# Substitutions in a minibinder against a peptidase M15A domain

The target is Peptidase M15A C-terminal domain-containing protein.

Target sequence: MISKHISEKEATKSVTALRLGIDNTPNGDSLSNMKLVAKKVFEPLREWVGGAIKINSFYRSIALNEAIGGSNRSQHCQGRALDIDDIYNYKTNAEMFHYIKNNLDFDQMIWEFGNEDNPDWVHVSYVSEEKNRNKILKAVRDDGKTKYIDITNA

Starting binder sequence: QPVIRLRDFLDLSDPVVRRRFRHLAMDSPFSDELLRALEGGGLVFPSSSQRYRDIREFIILAAREIYQ

Here is the predicted structure of the unmutated complex.
């Protein structure tokens, strides 16, 4: 188990990895990072939500990340970030985003697409009490490309 | 090569289906093609026969994940 509500199977599940036969097993350092972000962000959030939260993506091996064309600096590759989604309808993505912003420490959090009222999902990372930036971004599509807007102080 | 119509695999009128597929597409090697299709008319234009097979297989697996 990564944490009370996150199994290793959930944390490593990937349609792309399955299709391509890519090993998505975290190493010891990544596993320790995954347990840390789960303890510091996911589990406090889950307690407040009072019900299940969908994990869309958590750990990505370097091979998986390269296969999907992800950033070579992606925090998913270190086990430091996870993507969460409100499909179980206990709290909305927007409510979870605002709870994390106002109550928890994190390194980076992203309002991923959606509309003015709700993102399509929330991306959040954790590094350490000493290194967390509490940086907040909004992802939008601009001319067919993803653009990130810094909204930390908005 | 024939185009792929997303509507053959996914109910794109359902916002939950669109959202879940968008996430899977962003986490795939086909994000450019699939996201353009979601923003457009639901049509994917693979660049080769191999790209067609790879994208189609991905869409099938993604749909199974969404509808399980």
């Amino acid at each position: 188990m990564i944490s009370k509500h996150i199994s290793e199977k959930e944390a490593t599940k990937s349609v792309t990895a399955l299709r391509l036969g890519i090993d998505n097993t975290p190493n010891g350092d990544s596993l320790s990072n995954m347990k840390l972000v789960a303890k510091k962000v996911f589990e406090p959030l889950r307690e407040w939500v009072g019900g299940a939260i969908k994990i869309n993506s958590f750990y990505r091996s370097i091979a998986l990340n390269e296969a999907i064309g992800g950033s070579n600096r992606s925090q998913h590759c270190q086990g430091r970030a996870l993507d969460i989604d409100d499909i179980y309808n206990y709290k909305t993505n927007a409510e979870m985003f605002h709870y994390i912003k106002n109550n928890l420490d994190f390194d980076q959090m992203i309002w991923e697409f959606g509309n003015e009222d709700n993102p399509d999902w929330v991306h959040v990372s954790y590094v350490s009490e000493e290194k967390n930036r509490n940086k907040i971004l909004k992802a939008v599509r601009d001319d067919g490309k993803t653009k990130y807007i810094d909204i930390t102080n908005a | 090569q024939p185009v792929i119509r997303l509507r053959d695999f996914l109910d794109l009128s359902d916002p939950v289906v669109r959202r879940r597929f968008r996430h899977l597409a962003m986490d795939s090697p086909f994000s450019d093609e699939l996201l353009r299709a979601l923003e457009g008319g639901g049509l994917v234009f693979p660049s080769s026969s191999q790209r067609y097979r790879d994208i189609r297989e991905f869409i099938i697996l993604a749909a199974r994940e969404i509808y399980q």

All structures and shifts in binding described here are computed predictions, with no measurement to confirm them.

## Arg19Ile+Arg20Phe+Arg22Phe

Arg19Ile+Arg20Phe+Arg22Phe is predicted to be severely damaging to the starting design. In the binder's first helix, Arg19 originally forms salt bridges with target Asp85 and Asp86, Arg20 lies against target Ile87, and Arg22 pairs with target Asp120. The variant cannot be placed reliably, plausibly because hydrophobic side chains leave that acidic patch without partners.

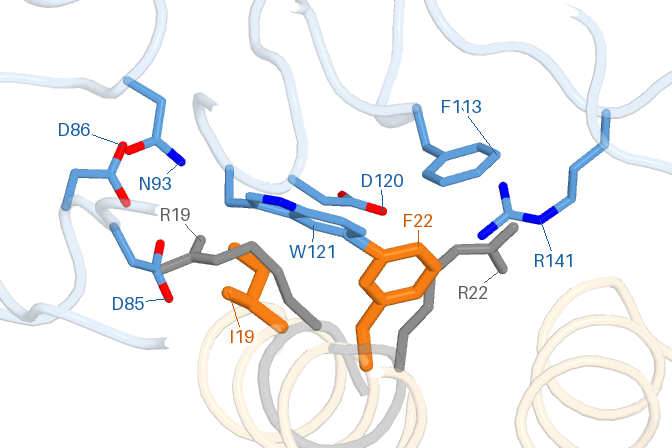
Arg19Ile and Arg22Phe near target Asp85, Asp86 and Asp120, with old side chains gray, new ones orange and target residues blue. These views use one predicted model apiece and draw its polar contacts as dashes; the discussion ignores those that don't recur across predictions.

## Leu24His+Glu57Asp+Leu61His

Leu24His+Glu57Asp+Leu61His ranks far lower than the start, which remains the running best. Binder Leu24 normally covers target Val15, while Glu57 and Leu61, on the binder's third helix, meet target Arg19. No dependable complex emerges; polar histidines may be poor replacements for the leucines, and aspartate may be too short.

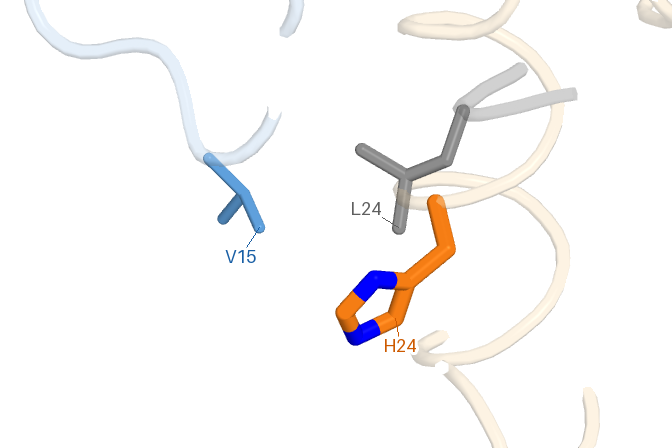
Leu24His beside target Val15.

## Arg20Tyr+Asp27Trp+Ser28Trp

The predicted effect of Arg20Tyr+Asp27Trp+Ser28Trp is strongly negative. Asp27 ends the binder's first helix with a salt bridge to target Arg60, and the adjacent Ser28 grazes target Thr16 and Ile68. The variant's placement is uncertain, but the tryptophans remove a charge and probably crowd this turn.

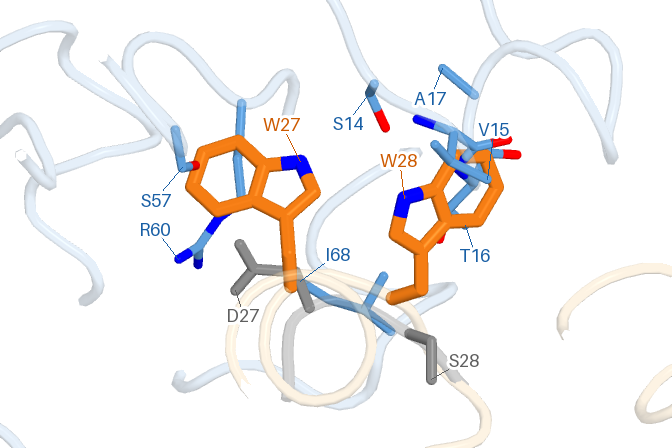
Asp27Trp and Ser28Trp overlaid on the earlier pose, near target Thr16, Arg60 and Ile68.

## Leu24Met+Glu57Asp+Glu65Phe

Leu24Met+Glu57Asp+Glu65Phe is predicted to be tolerated, ranking about level with the running best, and is not kept. Methionine preserves the contact with target Val15, whereas aspartate scarcely reaches target Arg19. Phenylalanine exchanges a salt bridge to target Lys13 for packing across Lys13, Ser14, Val15 and Leu18, so added surface may offset lost charge pairs.

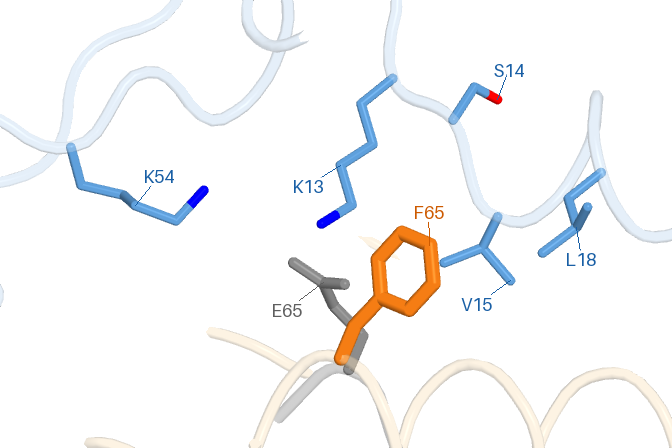
Glu65Phe beside target Lys13, Ser14, Val15 and Leu18.

## Arg19Leu+Pro29Ala+Glu65Gly

Arg19Leu+Pro29Ala+Glu65Gly is predicted to destabilize the complex greatly. It removes the side chains that pair with target Asp85, Asp86 and Lys13, along with a loop proline resting on target Ala67 and Ile68. No trustworthy arrangement remains, and both lost charges and a looser backbone could contribute.

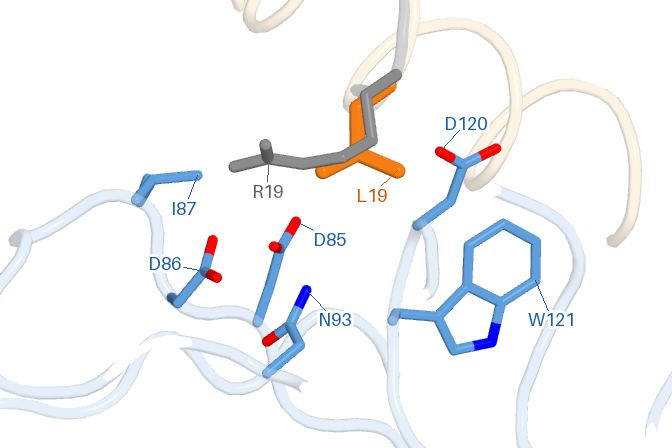
Arg19Leu superimposed on the earlier pose, near target Asp85, Asp86 and Asp120.

## Val16Leu+Glu57Phe+Phe58Ile

Val16Leu+Glu57Phe+Phe58Ile ranks much lower. Binder Leu16 still meets target Ile87, and binder Phe57 lies against target Arg19 without the former salt bridge. Binder Ile58 loses the contact with target Val15, while binder Phe30 parts from target Arg19. The likely trouble is a poorer fit around these last two target residues.

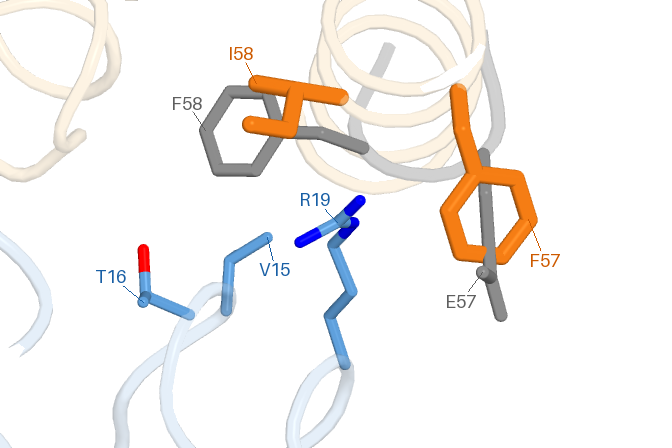
Phe58Ile and Glu57Phe with target Val15, Thr16 and Arg19.

## Met26Leu+Asp27Glu+Ile60Arg

Met26Leu+Asp27Glu+Ile60Arg is predicted to be highly advantageous and becomes the running best. Leucine keeps methionine's place on target Phe113 and Trp121. Glutamate retains the backbone hydrogen bond to target Thr16 and the salt bridge to target Arg60, and adds a hydrogen bond to target Ser57, as does binder His23.

The binder's new Arg60 makes no lasting target contact, and its Phe58 leaves target Arg19. Glutamate's longer reach is an attractive explanation, but none of the three substitutions is tested alone.

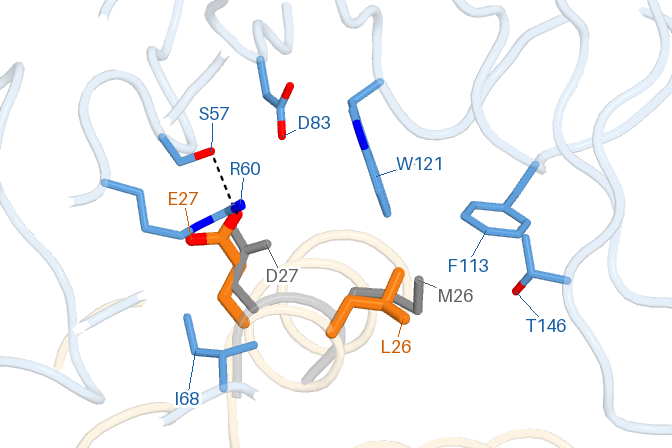
Asp27Glu and Met26Leu with target Ser57, Arg60, Phe113 and Trp121.

## Phe21Leu+Arg22Met+Ile59Val

Against the new running best, Phe21Leu+Arg22Met+Ile59Val is predicted to be very harmful. Binder Arg22 lies on target Phe113 and Trp121 and pairs with Asp120; methionine here only brushes the latter two. Binder positions 21 and 59 have no persistent target contact before or after, so any effect of theirs is presumably indirect.

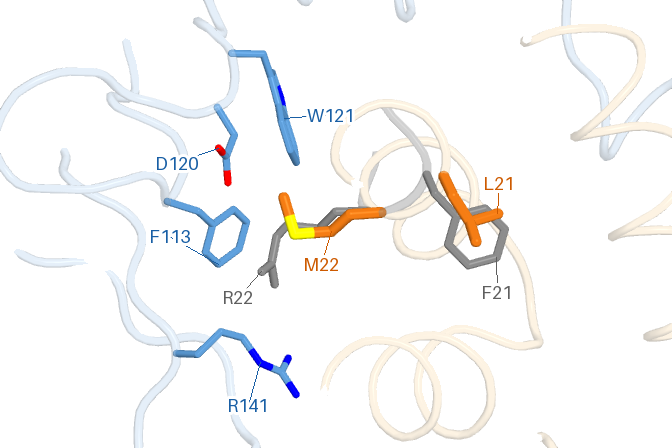
Arg22Met and Phe21Leu with target Phe113, Asp120 and Trp121.

## Asp54Gln+Phe58Ser+Leu61Gln

Asp54Gln+Phe58Ser+Leu61Gln has a large negative predicted effect. Along the binder's third helix, Asp54 and Leu61 hold target Arg19 by charge and packing respectively, while Phe58 covers target Val15. Neutral polar replacements probably serve neither purpose, and the variant finds no convincing position.

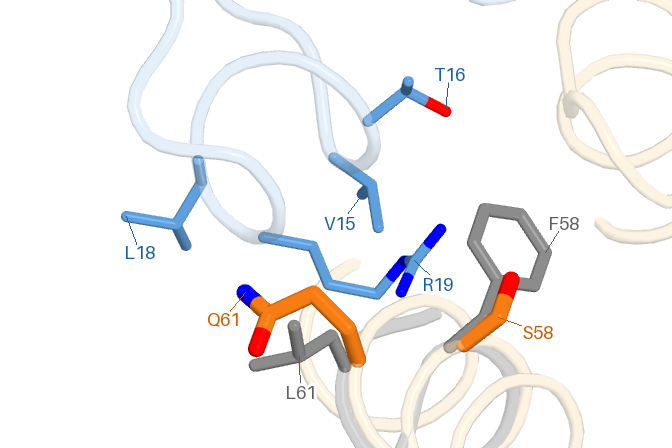
Phe58Ser and Leu61Gln overlaid on the earlier pose, near target Val15 and Arg19.

## Ser28Ala+Glu57Ser+Phe58Leu

With Ser28Ala+Glu57Ser+Phe58Leu, the binder ranks far lower. All three side chains shrink, including those resting on target Arg19 (binder Glu57) and Val15 (binder Phe58). Thinner packing is a reasonable guess, although the modelled complex is too uncertain to show new contacts.

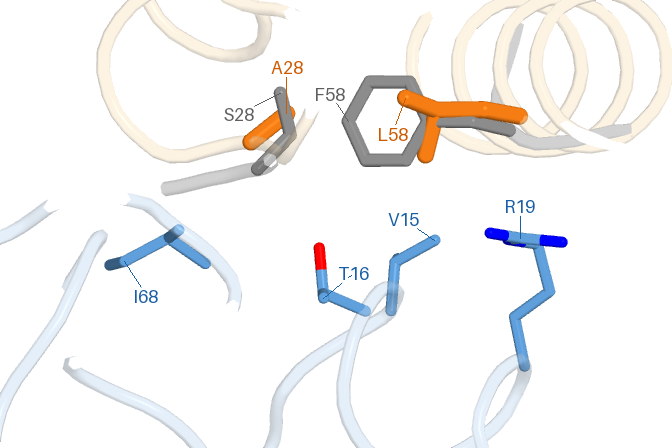
Phe58Leu and Ser28Ala with target Val15, Thr16, Arg19 and Ile68.

## Phe30Gln+Asp54Glu+Glu65Tyr

Phe30Gln+Asp54Glu+Glu65Tyr is predicted to be very damaging. In the binder's loop, Gln30 hydrogen bonds to target Arg19 where a ring used to pack, and binder Glu54 loses the salt bridge to that same arginine. Tyrosine touches target Lys13 and Val15 but cannot pair charges. The new hydrogen bond apparently does not repay these losses.

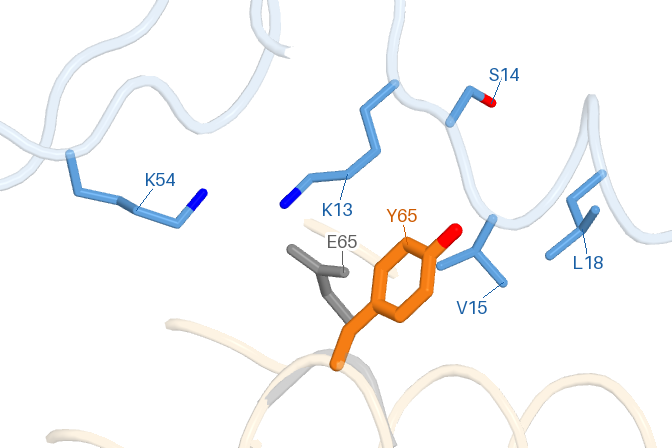
Glu65Tyr beside target Lys13 and Val15.

## Arg19Ser+Arg22Lys+Glu27Val

Arg19Ser+Arg22Lys+Glu27Val is predicted to destabilize the complex severely. Serine and valine cannot sustain the salt bridges to target Asp85 and Arg60, and lysine lacks arginine's flat end for lying against target Phe113 and Trp121. With no reliable placement, lost charge pairing is a likely but unproven cause.

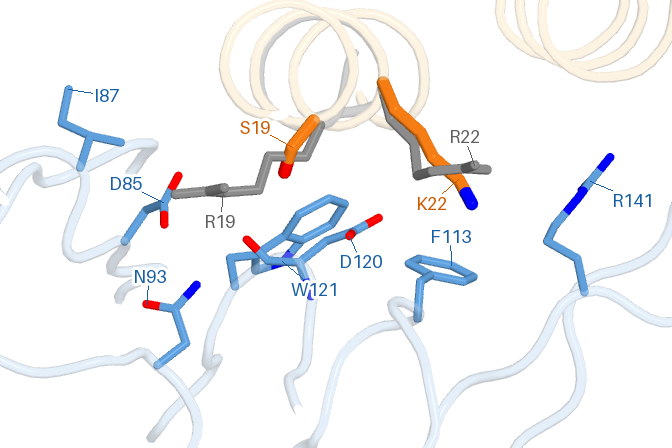
Arg19Ser and Arg22Lys superimposed on the earlier pose, near target Asp85, Asp120 and Trp121.

## Glu27Asp+Asp54Ser+Glu65Pro

The predicted effect of Glu27Asp+Asp54Ser+Glu65Pro is sharply negative. It shortens the acid that reaches target Ser57 and removes those paired with target Arg19 and Lys13. Proline may also distort the end of the third helix. How this variant would sit is unresolved.

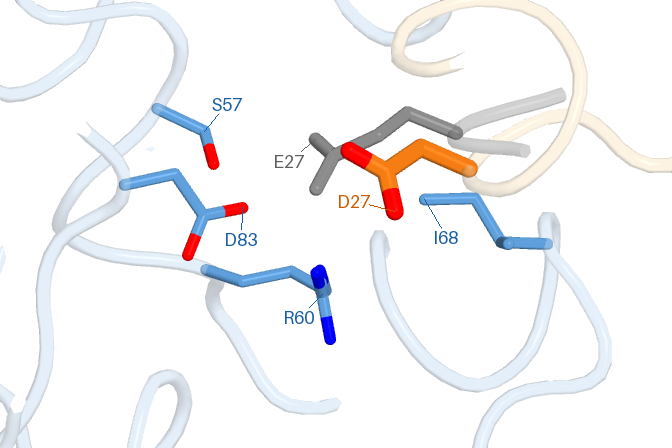
Glu27Asp overlaid on the earlier pose, near target Ser57 and Arg60.

## Arg22Met+Leu43Glu+Ile59Val

Arg22Met+Leu43Glu+Ile59Val is predicted to be helpful, and all three substitutions join the running best. Binder Met22 now packs against target Phe113, Trp121 and Arg141. It gives up the salt bridge to target Asp120 but also removes a positive charge beside Arg141, which may be a worthwhile exchange. Binder positions 43 and 59 form no steady contact with the target.

Arg22Met and Ile59Val ranked far lower on the same background when accompanied by Phe21Leu. The difference therefore points to keeping binder Phe21, gaining Glu43, or both; direct contacts do not explain it.

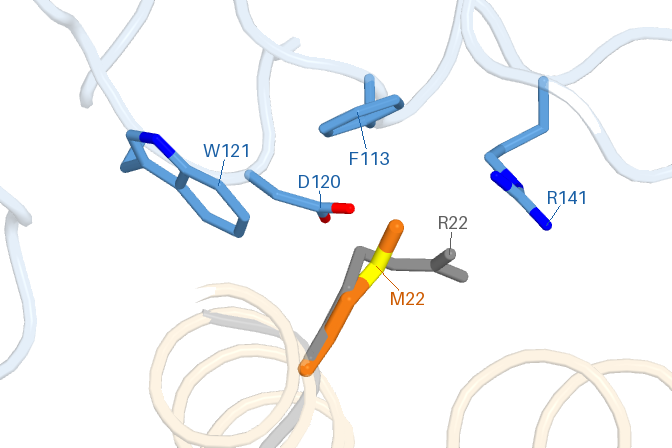
Arg22Met among target Phe113, Asp120, Trp121 and Arg141.

## Arg19Asn+Pro29Leu+Phe58Glu

Arg19Asn+Pro29Leu+Phe58Glu ranks far below the updated running best. Binder Arg19 engages target Asp85, Asp86 and the backbone of Asp120, a network that short, neutral asparagine is unlikely to reproduce. Glutamate would also put a charge near hydrophobic target Val15, though the variant's orientation is uncertain.

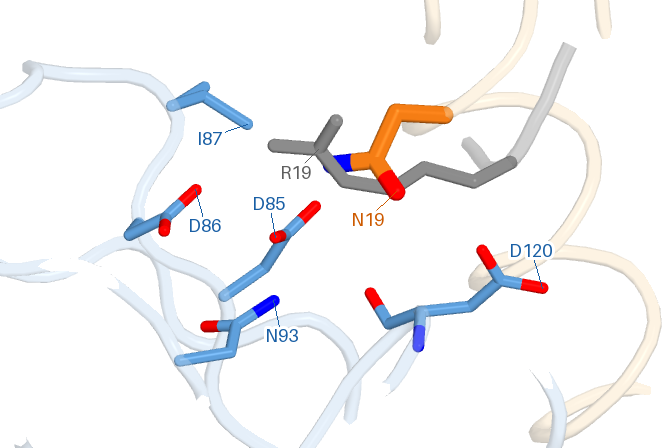
Arg19Asn superimposed on the earlier pose, near target Asp85, Asp86 and Asp120.

## Leu26Ser+Phe58Ala+Ala62Arg

Leu26Ser+Phe58Ala+Ala62Arg is predicted to be highly harmful. The first two substitutions remove hydrophobic side chains that cover target Phe113, Trp121 and Val15, and the third puts a bulky charge where alanine just skims Val15. No credible complex results, perhaps because both hydrophobic patches suffer together.

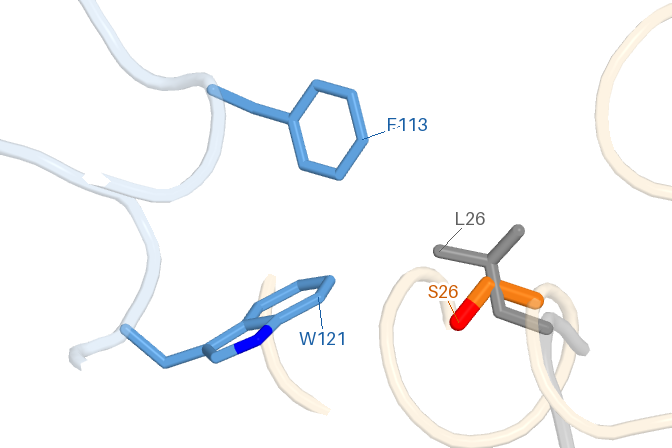
Leu26Ser overlaid on the earlier pose, beside target Phe113 and Trp121.

## Leu35Phe+Phe58Val+Glu65Ser

For Leu35Phe+Phe58Val+Glu65Ser, the predicted effect is strongly negative. Position 35, in the binder's second helix, still meets target Arg141, but binder Met22 no longer does. Valine touches target Arg19 instead of Val15, and serine loses target Lys13 and hardly reaches Val15. Binder Leu61 gains a contact with that target valine, seemingly too little to compensate.

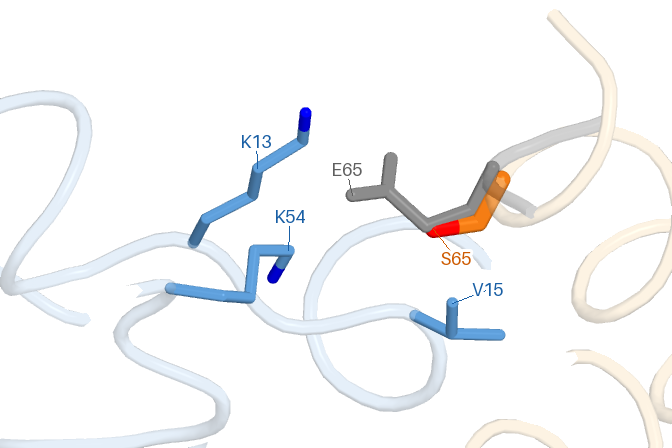
Glu65Ser with target Lys13, Val15 and Lys54.

## Glu27Asp+Leu61Ile+Glu65Gly

Glu27Asp+Leu61Ile+Glu65Gly ranks much lower. It shortens the partner of target Arg60, reshapes a side chain lying on target Arg19 and removes the partner of target Lys13. Isoleucine and glycine also suit a helix less well than the residues they replace, but without a dependable model the cause stays open.

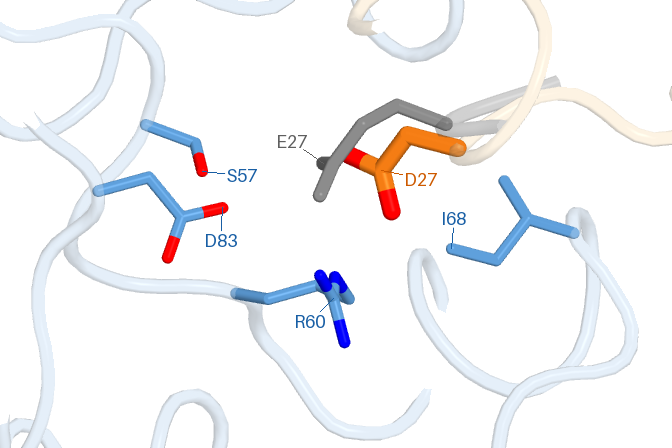
Glu27Asp superimposed on the earlier pose, near target Ser57, Arg60 and Asp83.

## The final design and what the predictions favor

The best design overall carries Met26Leu+Asp27Glu+Ile60Arg and Arg22Met+Leu43Glu+Ile59Val. It ranks far higher than the start, and its interface is predicted with confidence.

Final sequence: QPVIRLRDFLDLSDPVVRRRFMHLALESPFSDELLRALEGGGEVFPSSSQRYRDIREFVRLAAREIYQ

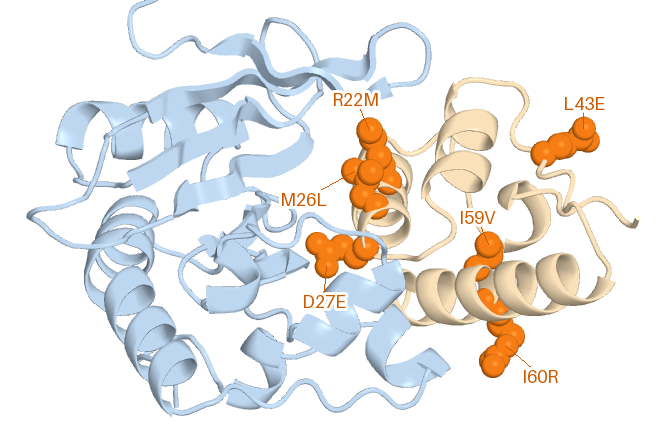
The final complex, with the target pale blue, the binder pale orange and side chains that differ from the start as orange spheres.

On the binder's first helix, the predictions favor arginine at 19 for target Asp85 and Asp86, with methionine at 22 and leucine at 26 over target Phe113 and Trp121. They favor glutamate at 27, facing target Arg60. Binder His23, never varied, hydrogen bonds to target Ser57 and Asp83, while binder Leu35 and Glu39 attend to target Arg141.

Target Val15 appears to want hydrophobic cover from leucine or methionine at binder position 24 and phenylalanine at 58. Target Arg19 is best served by packing from binder Phe30 and Leu61 together with the charges of Asp54 and Glu57. At binder position 65, glutamate pairs with target Lys13, although phenylalanine is tolerated in one combination.

The predictions disfavor small or polar residues on the hydrophobic patches, bulk at binder positions 27 and 28, and glycine or proline in the third helix. Every variant replacing binder Arg19 or Phe58 ranks far lower. Because substitutions always come in threes, these preferences are inferred from combinations.